Side-chain swaps in a minibinder against chorismate mutase

The target was a chorismate mutase from the Bacteroidota/Chlorobiota group, with this sequence: MPSPSVQELLLQVQTAPPVVPETPTEADLRPWRDRIDALDRVITYLLNERAVCANKIGHIKKKLGMPVYVPSREEDVLRNVVACNPGPLPDEAVRRLFERVIDETRSLERQRYQTEPLYDGRTGPEDE

The starting binder, 74 residues long, had this sequence: GPMTPKEKEAERDWLEYKLGWVQRGLAMLRELLAAVRAGEPFAAHLDEEAIKKNIERAKDLIAETKERIRALDQ

In silico complex, binder last:
Amino acid sequence: MPSPSVQELLLQVQTAPPVVPETPTEADLRPWRDRIDALDRVITYLLNERAVCANKIGHIKKKLGMPVYVPSREEDVLRNVVACNPGPLPDEAVRRLFERVIDETRSLERQRYQTEPLYDGRTGPEDE
Amino acid sequence: GPMTPKEKEAERDWLEYKLGWVQRGLAMLRELLAAVRAGEPFAAHLDEEAIKKNIERAKDLIAETKERIRALDQ
Repeated sequence: MPSPSVQELLLQVQTAPPVVPETPTEADLRPWRDRIDALDRVITYLLNERAVCANKIGHIKKKLGMPVYVPSREEDVLRNVVACNPGPLPDEAVRRLFERVIDETRSLERQRYQTEPLYDGRTGPEDE
Repeated sequence: GPMTPKEKEAERDWLEYKLGWVQRGLAMLRELLAAVRAGEPFAAHLDEEAIKKNIERAKDLIAETKERIRALDQ
């Protein structure tokens, strides 16, 4: 059977959470584990979509001669996501998570630029 | 040093984009608050007091961003 789409996973995690009985057993862990597994799939998909968007923005900026990394704009992004945090994660945790996401996206961009010009064993335009 | 007109235009575009983002985030927080108060099952684990605090912080950030935009005209 085909894997569920991201939309189907989002609908699954938007339903009411499982109930914790007054006297739980180990079997009561399964529905929560299933829910976390679905959330992890959505989170992984969204992180990769974000990385694609950041890469396209970086490409456009290079063609326009714009700086790719602007620390004050990174701070603006972080302040925005923290300001809209509904919890229960504390603000500092959300900030640290997004700092890591941004750092990894930046690292991916550096790796691409280091390898992209080597199509025939030579670096790109400066080979001539 | 003072910003050039081109740098001011780029900064205004960024701040207006940022403003739109936090305004949409505030709208989402208000929807979540309403869902918590209505007892919606998907919102059962959300913290009403944390949402209320962050609504106020989002409002403060909106006001700050608007002032940064106005300051570019000075």

The site centred on a target helix carrying Arg73, Asp76, Arg79, Asn80 and Cys84, continued through the Pro86 loop to Asp91, and took in a separate patch around Pro17. The binder met it with two helices and their connecting loop. All structures and outcomes described here came from computation, and none was measured in the laboratory. Each design was made from, and compared with, the best so far, called the reference.

Design 1. Lysine in place of the binder's Arg68 was predicted to weaken binding. Arginine, on the second helix, had formed a salt bridge with the target's Asp76, despite lying near the target's positive Arg79. Lysine kept that unfavourable neighbour but lost the bridge, and the binder's Glu11 also parted from the target's Arg73. Positive charge alone was apparently not enough.

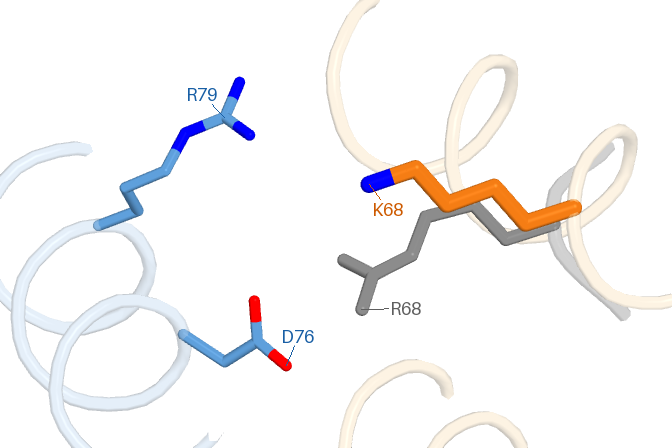
Lysine in place of Arg68 beside target Asp76 and Arg79, with the old side chain gray, the new one orange and target residues blue. Dashes in these pictures mark polar contacts in a single prediction; the description keeps to bonds found in a majority of the models.

Design 2. With isoleucine in place of the binder's Gly25 and histidine in place of Phe42, the design scored far below the reference. Gly25, on the first helix, had only grazed the target's Cys84, while Phe42, in the loop, had brushed the target's Gln14 and Pro17. No reliable bound arrangement emerged. Isoleucine may have crowded a space that glycine left open, but the two swaps could not be separated.

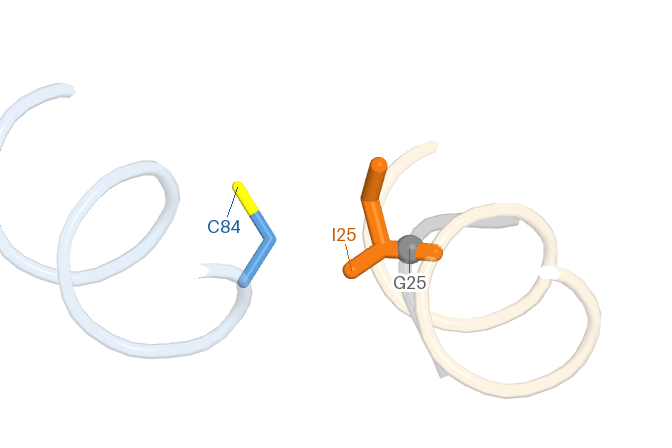
Isoleucine in place of Gly25, with target Cys84.

Design 3. Histidine in place of both Trp14 and Lys53 gave a poorer predicted binder, whose position on the target was uncertain. Trp14, on the first helix, had rested against the target's Arg73, Asp76 and Val77 and hydrogen-bonded to Asp76, whereas Lys53 had no lasting contact. Losing the broad indole ring was the likelier cause, though that swap was not tested alone.

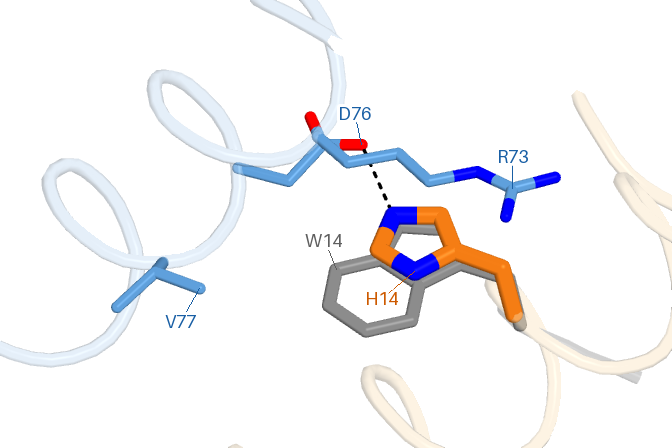
Histidine in place of Trp14, with target Arg73, Asp76 and Val77.

Design 4. Glutamine in place of the binder's Arg68 was predicted to be damaging, and the complex could not be modelled with confidence. Glutamine can donate hydrogen bonds, but it is shorter and neutral, so it could not have reproduced the salt bridge to the target's Asp76.

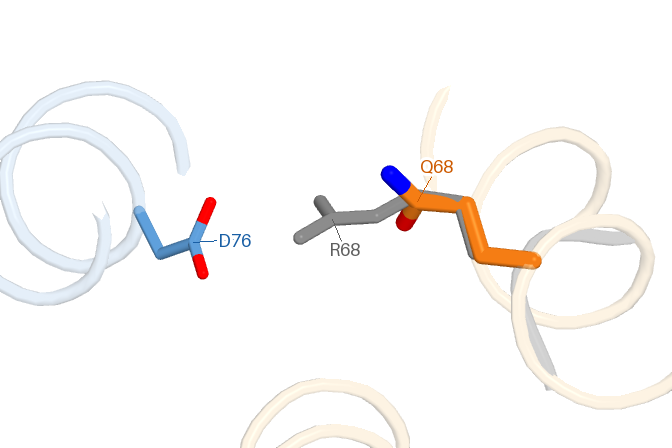
Glutamine in place of Arg68, with target Asp76.

Design 5. Alanine in place of both His45 and Glu49 in the binder was predicted to be tolerated, scoring about level with the reference. His45, in the loop, had leaned on the target's Pro17, and alanine gave up that contact. Position 49 had no stable partner before or after. The histidine's contact seemed to be worth little, and the starting binder remained the reference.

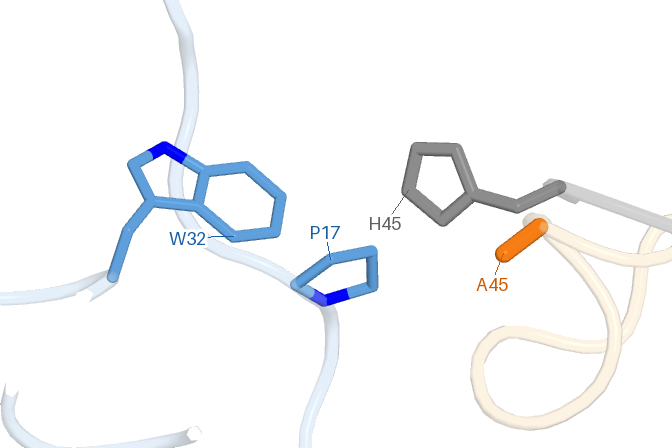
Alanine in place of His45, with target Pro17 and Trp32.

Design 6. Phenylalanine in place of the binder's Leu32, together with tryptophan in place of Phe42, was predicted to strengthen binding. Phe32, on the first helix, lay against the target's Pro86 as leucine had, and Trp42 turned a glancing touch on the target's Gln14 into real packing. The binder's Leu46 also settled onto Pro86, its Asp47 made a backbone-to-backbone hydrogen bond with that proline, and its Asn54 bonded to the backbone of the target's Val82. Aromatic rings sit well against proline, and the larger side chains may have seated the loop more closely, though neither could be credited alone. This design became the reference.

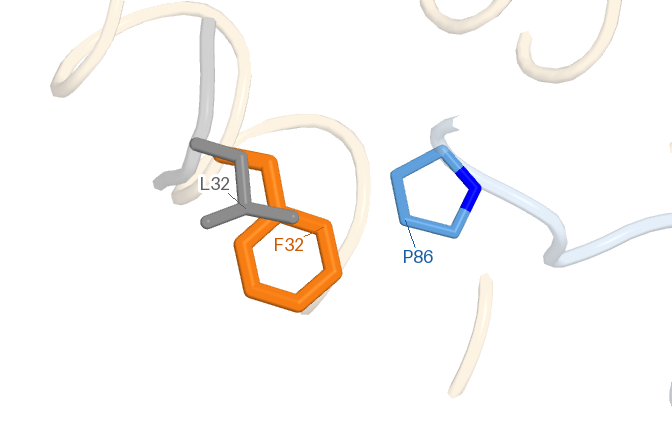
Phenylalanine in place of Leu32, with target Pro86.

Design 7. The modelled interaction got much weaker with asparagine in place of the binder's Leu29 and glutamate in place of Asp47, and no convincing complex was found. Leu29 had covered the target's Cys84 and Pro86, a nonpolar surface ill suited to an amide. Asp47 had touched the target's Gly87 and bonded to Pro86 through its backbone, so a longer side chain might have unsettled the loop. Either swap could have been responsible.

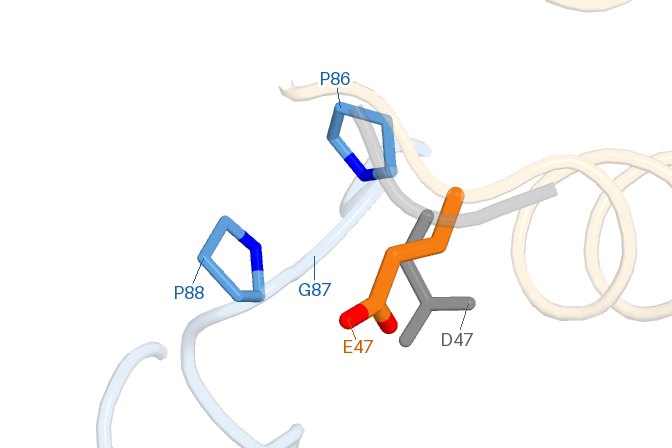
Glutamate in place of Asp47, with target Pro86, Gly87 and Pro88.

Design 8. Lysine in place of the binder's Glu11 scored below the reference. Glutamate, early in the first helix, had paired with the target's Arg73, and with the charge reversed the side chain found no steady partner. The binder's Asn54 also lost its bond to the target's Val82 backbone. An acid appeared to be the better match for that arginine.

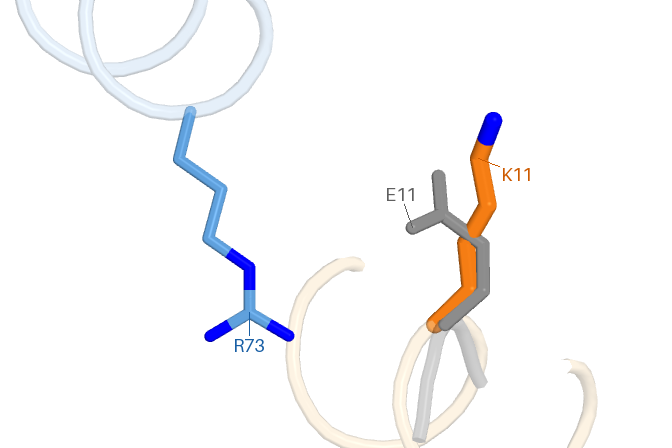
Lysine in place of Glu11, with target Arg73.

Design 9. Histidine in place of the binder's Arg68 made a poorer predicted binder. Short and mostly uncharged, it held no contact with the target. The binder's Lys18 left the target's Asn80 and took over the salt bridge to Asp76, which brought it near the target's positive Arg79. The binder's Val22 gained contact with Asn80, but its Glu11 lost the bridge to Arg73. The rearrangement evidently did not make up for the arginine.

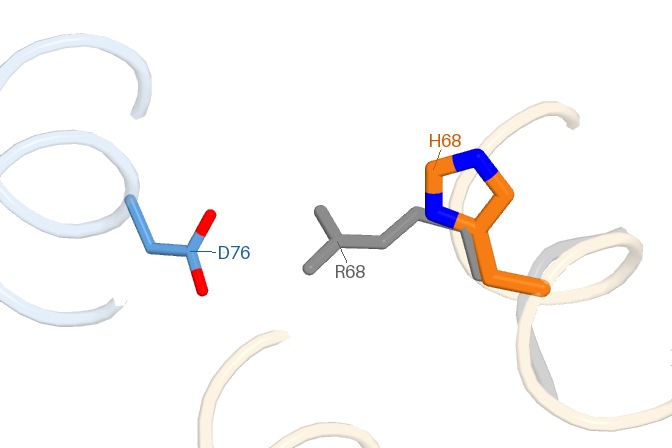
Histidine in place of Arg68, with target Asp76.

Design 10. Alanine in place of the binder's Lys6 and glutamate in place of Asp60 left predicted binding essentially unchanged. Neither position engaged the target consistently, before or after, which probably explained the indifference. The swaps were not kept.

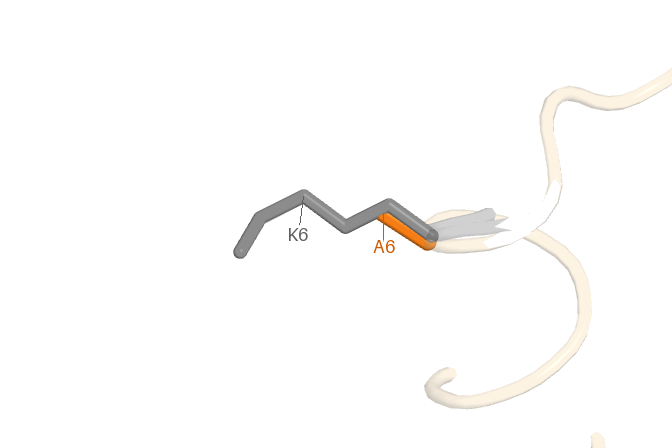
Alanine in place of Lys6, with no target residue close enough to be drawn.

Design 11. With glutamate in place of the binder's Arg68, the modelled interaction got weaker. An acid might have been expected to pair with the target's Arg79, but it made no lasting contact, and it could not bridge to the equally negative Asp76. The binder's Lys18 again moved from the target's Asn80 to Asp76, close to Arg79, without rescuing the design.

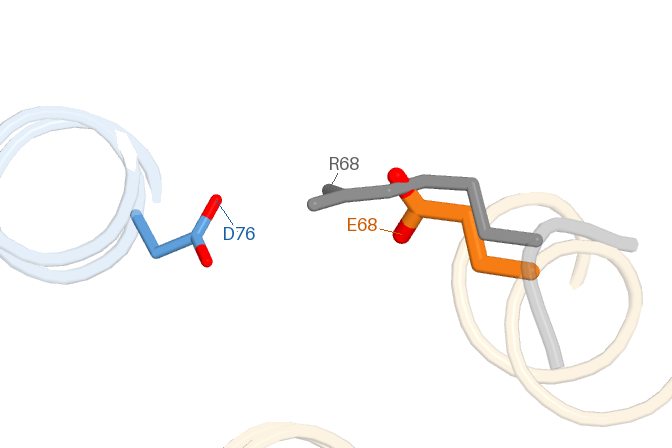
Glutamate in place of Arg68, with target Asp76.

Design 12. Tyrosine in place of Ile51 and leucine in place of Glu64, both on the binder's second helix, were together predicted to be damaging. Tyr51 still met the target's Pro86, but the binder's Phe32 and Leu46 no longer did, as if displaced by the ring. Leu64 could not keep the salt bridge with the target's Arg79, and the binder's Glu11 lost the target's Arg73 and lay near its negative Asp76. New contacts from the binder's Asn54 to the target's Ala83 and Cys84 apparently fell short of compensating.

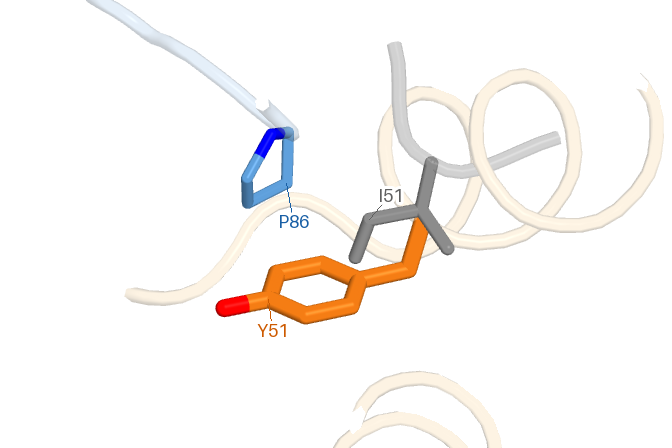
Tyrosine in place of Ile51, with target Pro86.

Design 13. Tyrosine in place of the binder's Trp14, with histidine in place of Pro41, scored far below the reference. Tyrosine kept the packing on the target's Arg73 and Asp76 and the hydrogen bond to Asp76, but missed Val77. His41 touched the target's Ala16, as proline had. Backbone hydrogen bonds from the binder's Ala10 and Lys18, to the target's Arg73 and Asn80 respectively, disappeared. A smaller ring or a looser loop may have contributed, but the contacts did not fully explain so large a drop.

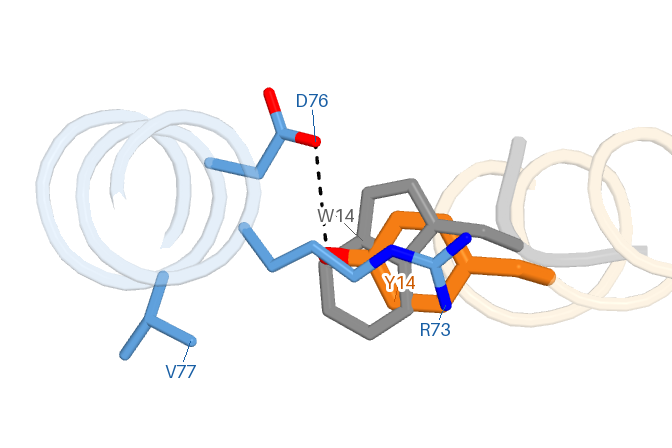
Tyrosine in place of Trp14, with target Arg73, Asp76 and Val77.

Design 14. Lysine in place of the binder's Arg57 and glutamine in place of Leu61 were predicted to weaken binding greatly, leaving no trustworthy model of the complex. Arg57 had lain over the target's Ala83 and formed a salt bridge with Asp91, while Leu61 had nestled against the target's Arg79 and Asn80. Shorter reach at one position and added polarity at the other may both have hurt the second helix's hold.

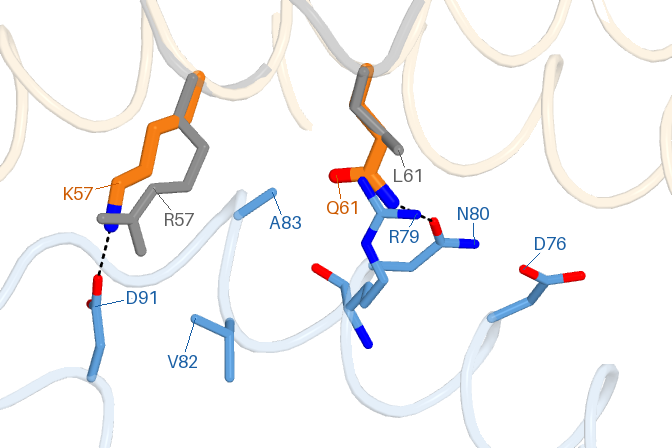
Glutamine in place of Leu61 and lysine in place of Arg57, with target Asp76, Arg79, Asn80, Val82, Ala83 and Asp91.

Design 15. Serine in place of the binder's Lys18 was predicted to be advantageous. Lysine had stretched across the target's Asp76 and Asn80, with a backbone hydrogen bond to Asn80. Serine made its own hydrogen bond to Asn80, and the binder's Val22, one helical turn along, came to rest against the same residue. A small hydroxyl side chain probably fitted this spot better than a long, flexible cation. This design became the reference.

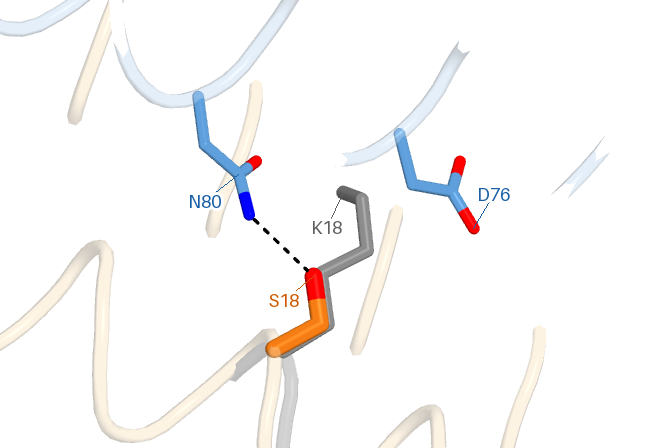
Serine in place of Lys18, with target Asp76 and Asn80.

Design 16. Phenylalanine in place of the binder's Leu61, combined with asparagine in place of Arg68, gave a much poorer predicted binder. Phe61 kept leucine's contacts with the target's Arg79 and Asn80, but Asn68 lost the bridge to Asp76, and the binder's Ser18 lost its bond to Asn80. Replacing Arg68 had been costly before, and the bulkier ring may have added crowding around Asn80.

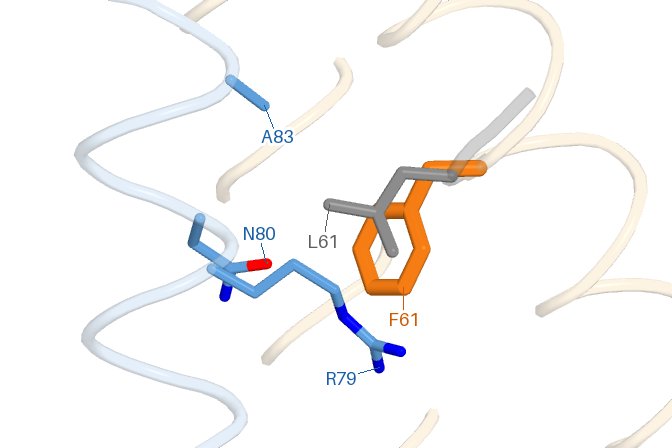
Phenylalanine in place of Leu61, with target Arg79, Asn80 and Ala83.

Design 17. With tyrosine in place of the binder's Leu29, predicted binding fell sharply, and the binder could not be placed with confidence. This time the swap stood alone. Taken with the asparagine in design 7, it suggested that the space against the target's Cys84 and Pro86 suited a nonpolar side chain of about leucine's size.

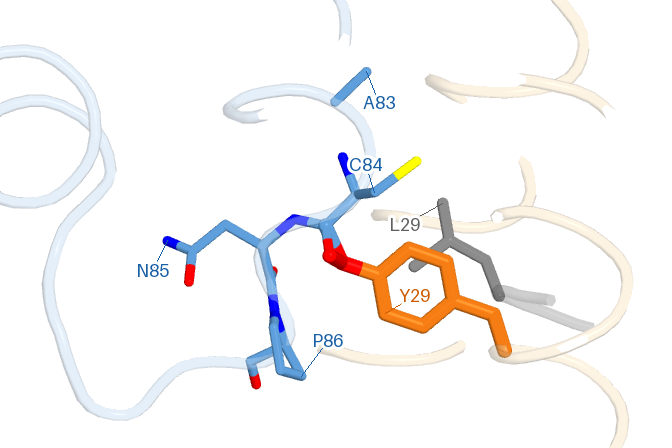
Tyrosine in place of Leu29, with target Ala83, Cys84, Asn85 and Pro86.

Design 18. Phenylalanine in place of the binder's Trp21 scored about the same as the reference. The smaller ring, in the middle of the first helix, still covered the target's Asn80 and Val81 but no longer reached Cys84. That extra reach seemed dispensable, and the reference stayed as it was.

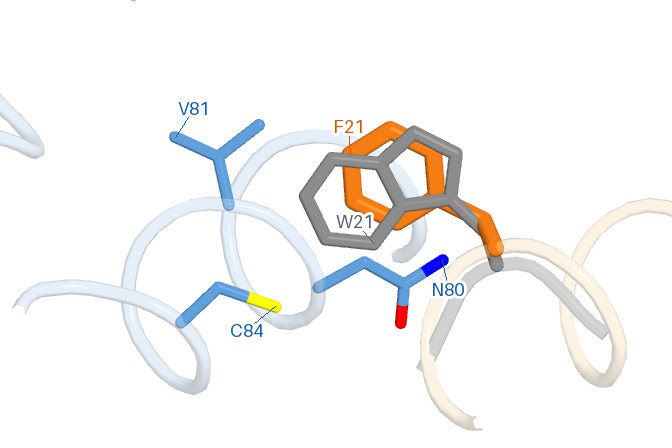
Phenylalanine in place of Trp21, with target Asn80, Val81 and Cys84.

Design 19. Phenylalanine in place of the binder's Trp21, now with tyrosine in place of His45, made a better predicted binder. Phe21 behaved as before. Tyr45 kept the contact with the target's Pro17 and extended it to the target's Trp32. Since Phe21 alone had been neutral, the gain most likely came from tyrosine's larger aromatic surface, although tyrosine was not tried by itself. Both swaps were kept.

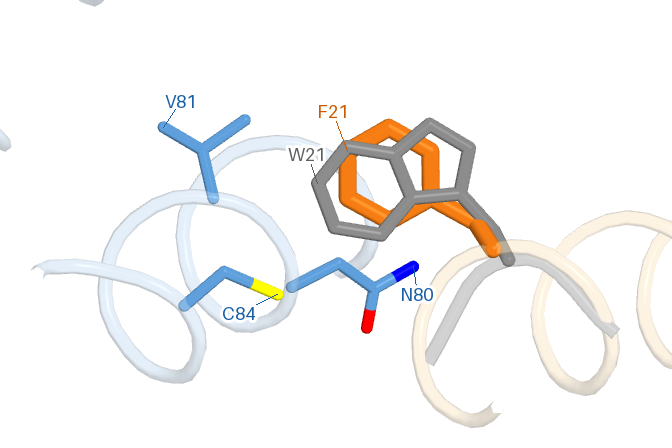
Phenylalanine in place of Trp21, with target Asn80, Val81 and Cys84.

Design 19 was the best overall, scoring far above the starting binder with a confidently modelled interface. It carried Ser18, Phe21, Phe32, Trp42 and Tyr45, in this sequence: GPMTPKEKEAERDWLEYSLGFVQRGLAMLREFLAAVRAGEPWAAYLDEEAIKKNIERAKDLIAETKERIRALDQ

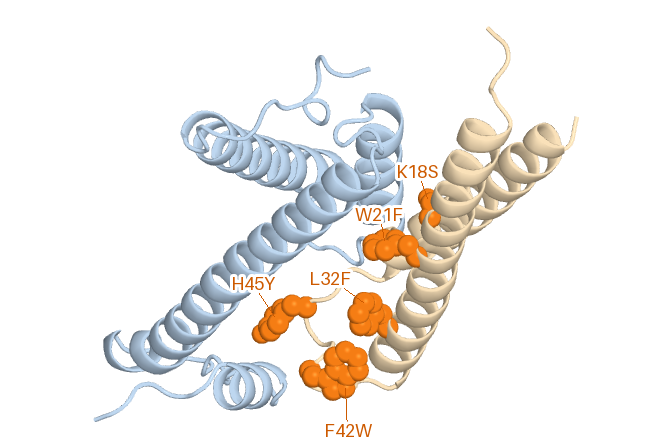
The final complex, with the target pale blue, the binder pale orange and the side chains that differ from the start as orange spheres.

Along the target's helix, the predictions favoured a binder with an acid at position 11 for Arg73 and, specifically, arginine at 68 for Asp76. They favoured tryptophan at 14 over the target's Arg73, Asp76 and Val77, and a small hydrogen-bonding residue at 18 for Asn80, with either aromatic ring tried at 21. The binder's Arg57, Leu61 and Glu64 also looked worth keeping, although they, like Trp14, were changed only in paired swaps.

Around the target's Pro86, the predictions favoured a nonpolar cluster of the binder's Leu29, Phe32, Leu46 and Ile51, with a backbone hydrogen bond from Asp47. Tyrosine at binder position 45 suited the target's Pro17 and Trp32. Tryptophan at 42 arrived with Phe32, but its contact with the target's Gln14 was not evident in the final model. The changes to avoid, on these predictions, were replacing the binder's Arg68, reversing the charge at 11, moving away from leucine at 29 and, less certainly, shrinking the ring at 14 or adding bulk at 25, 51 or 61.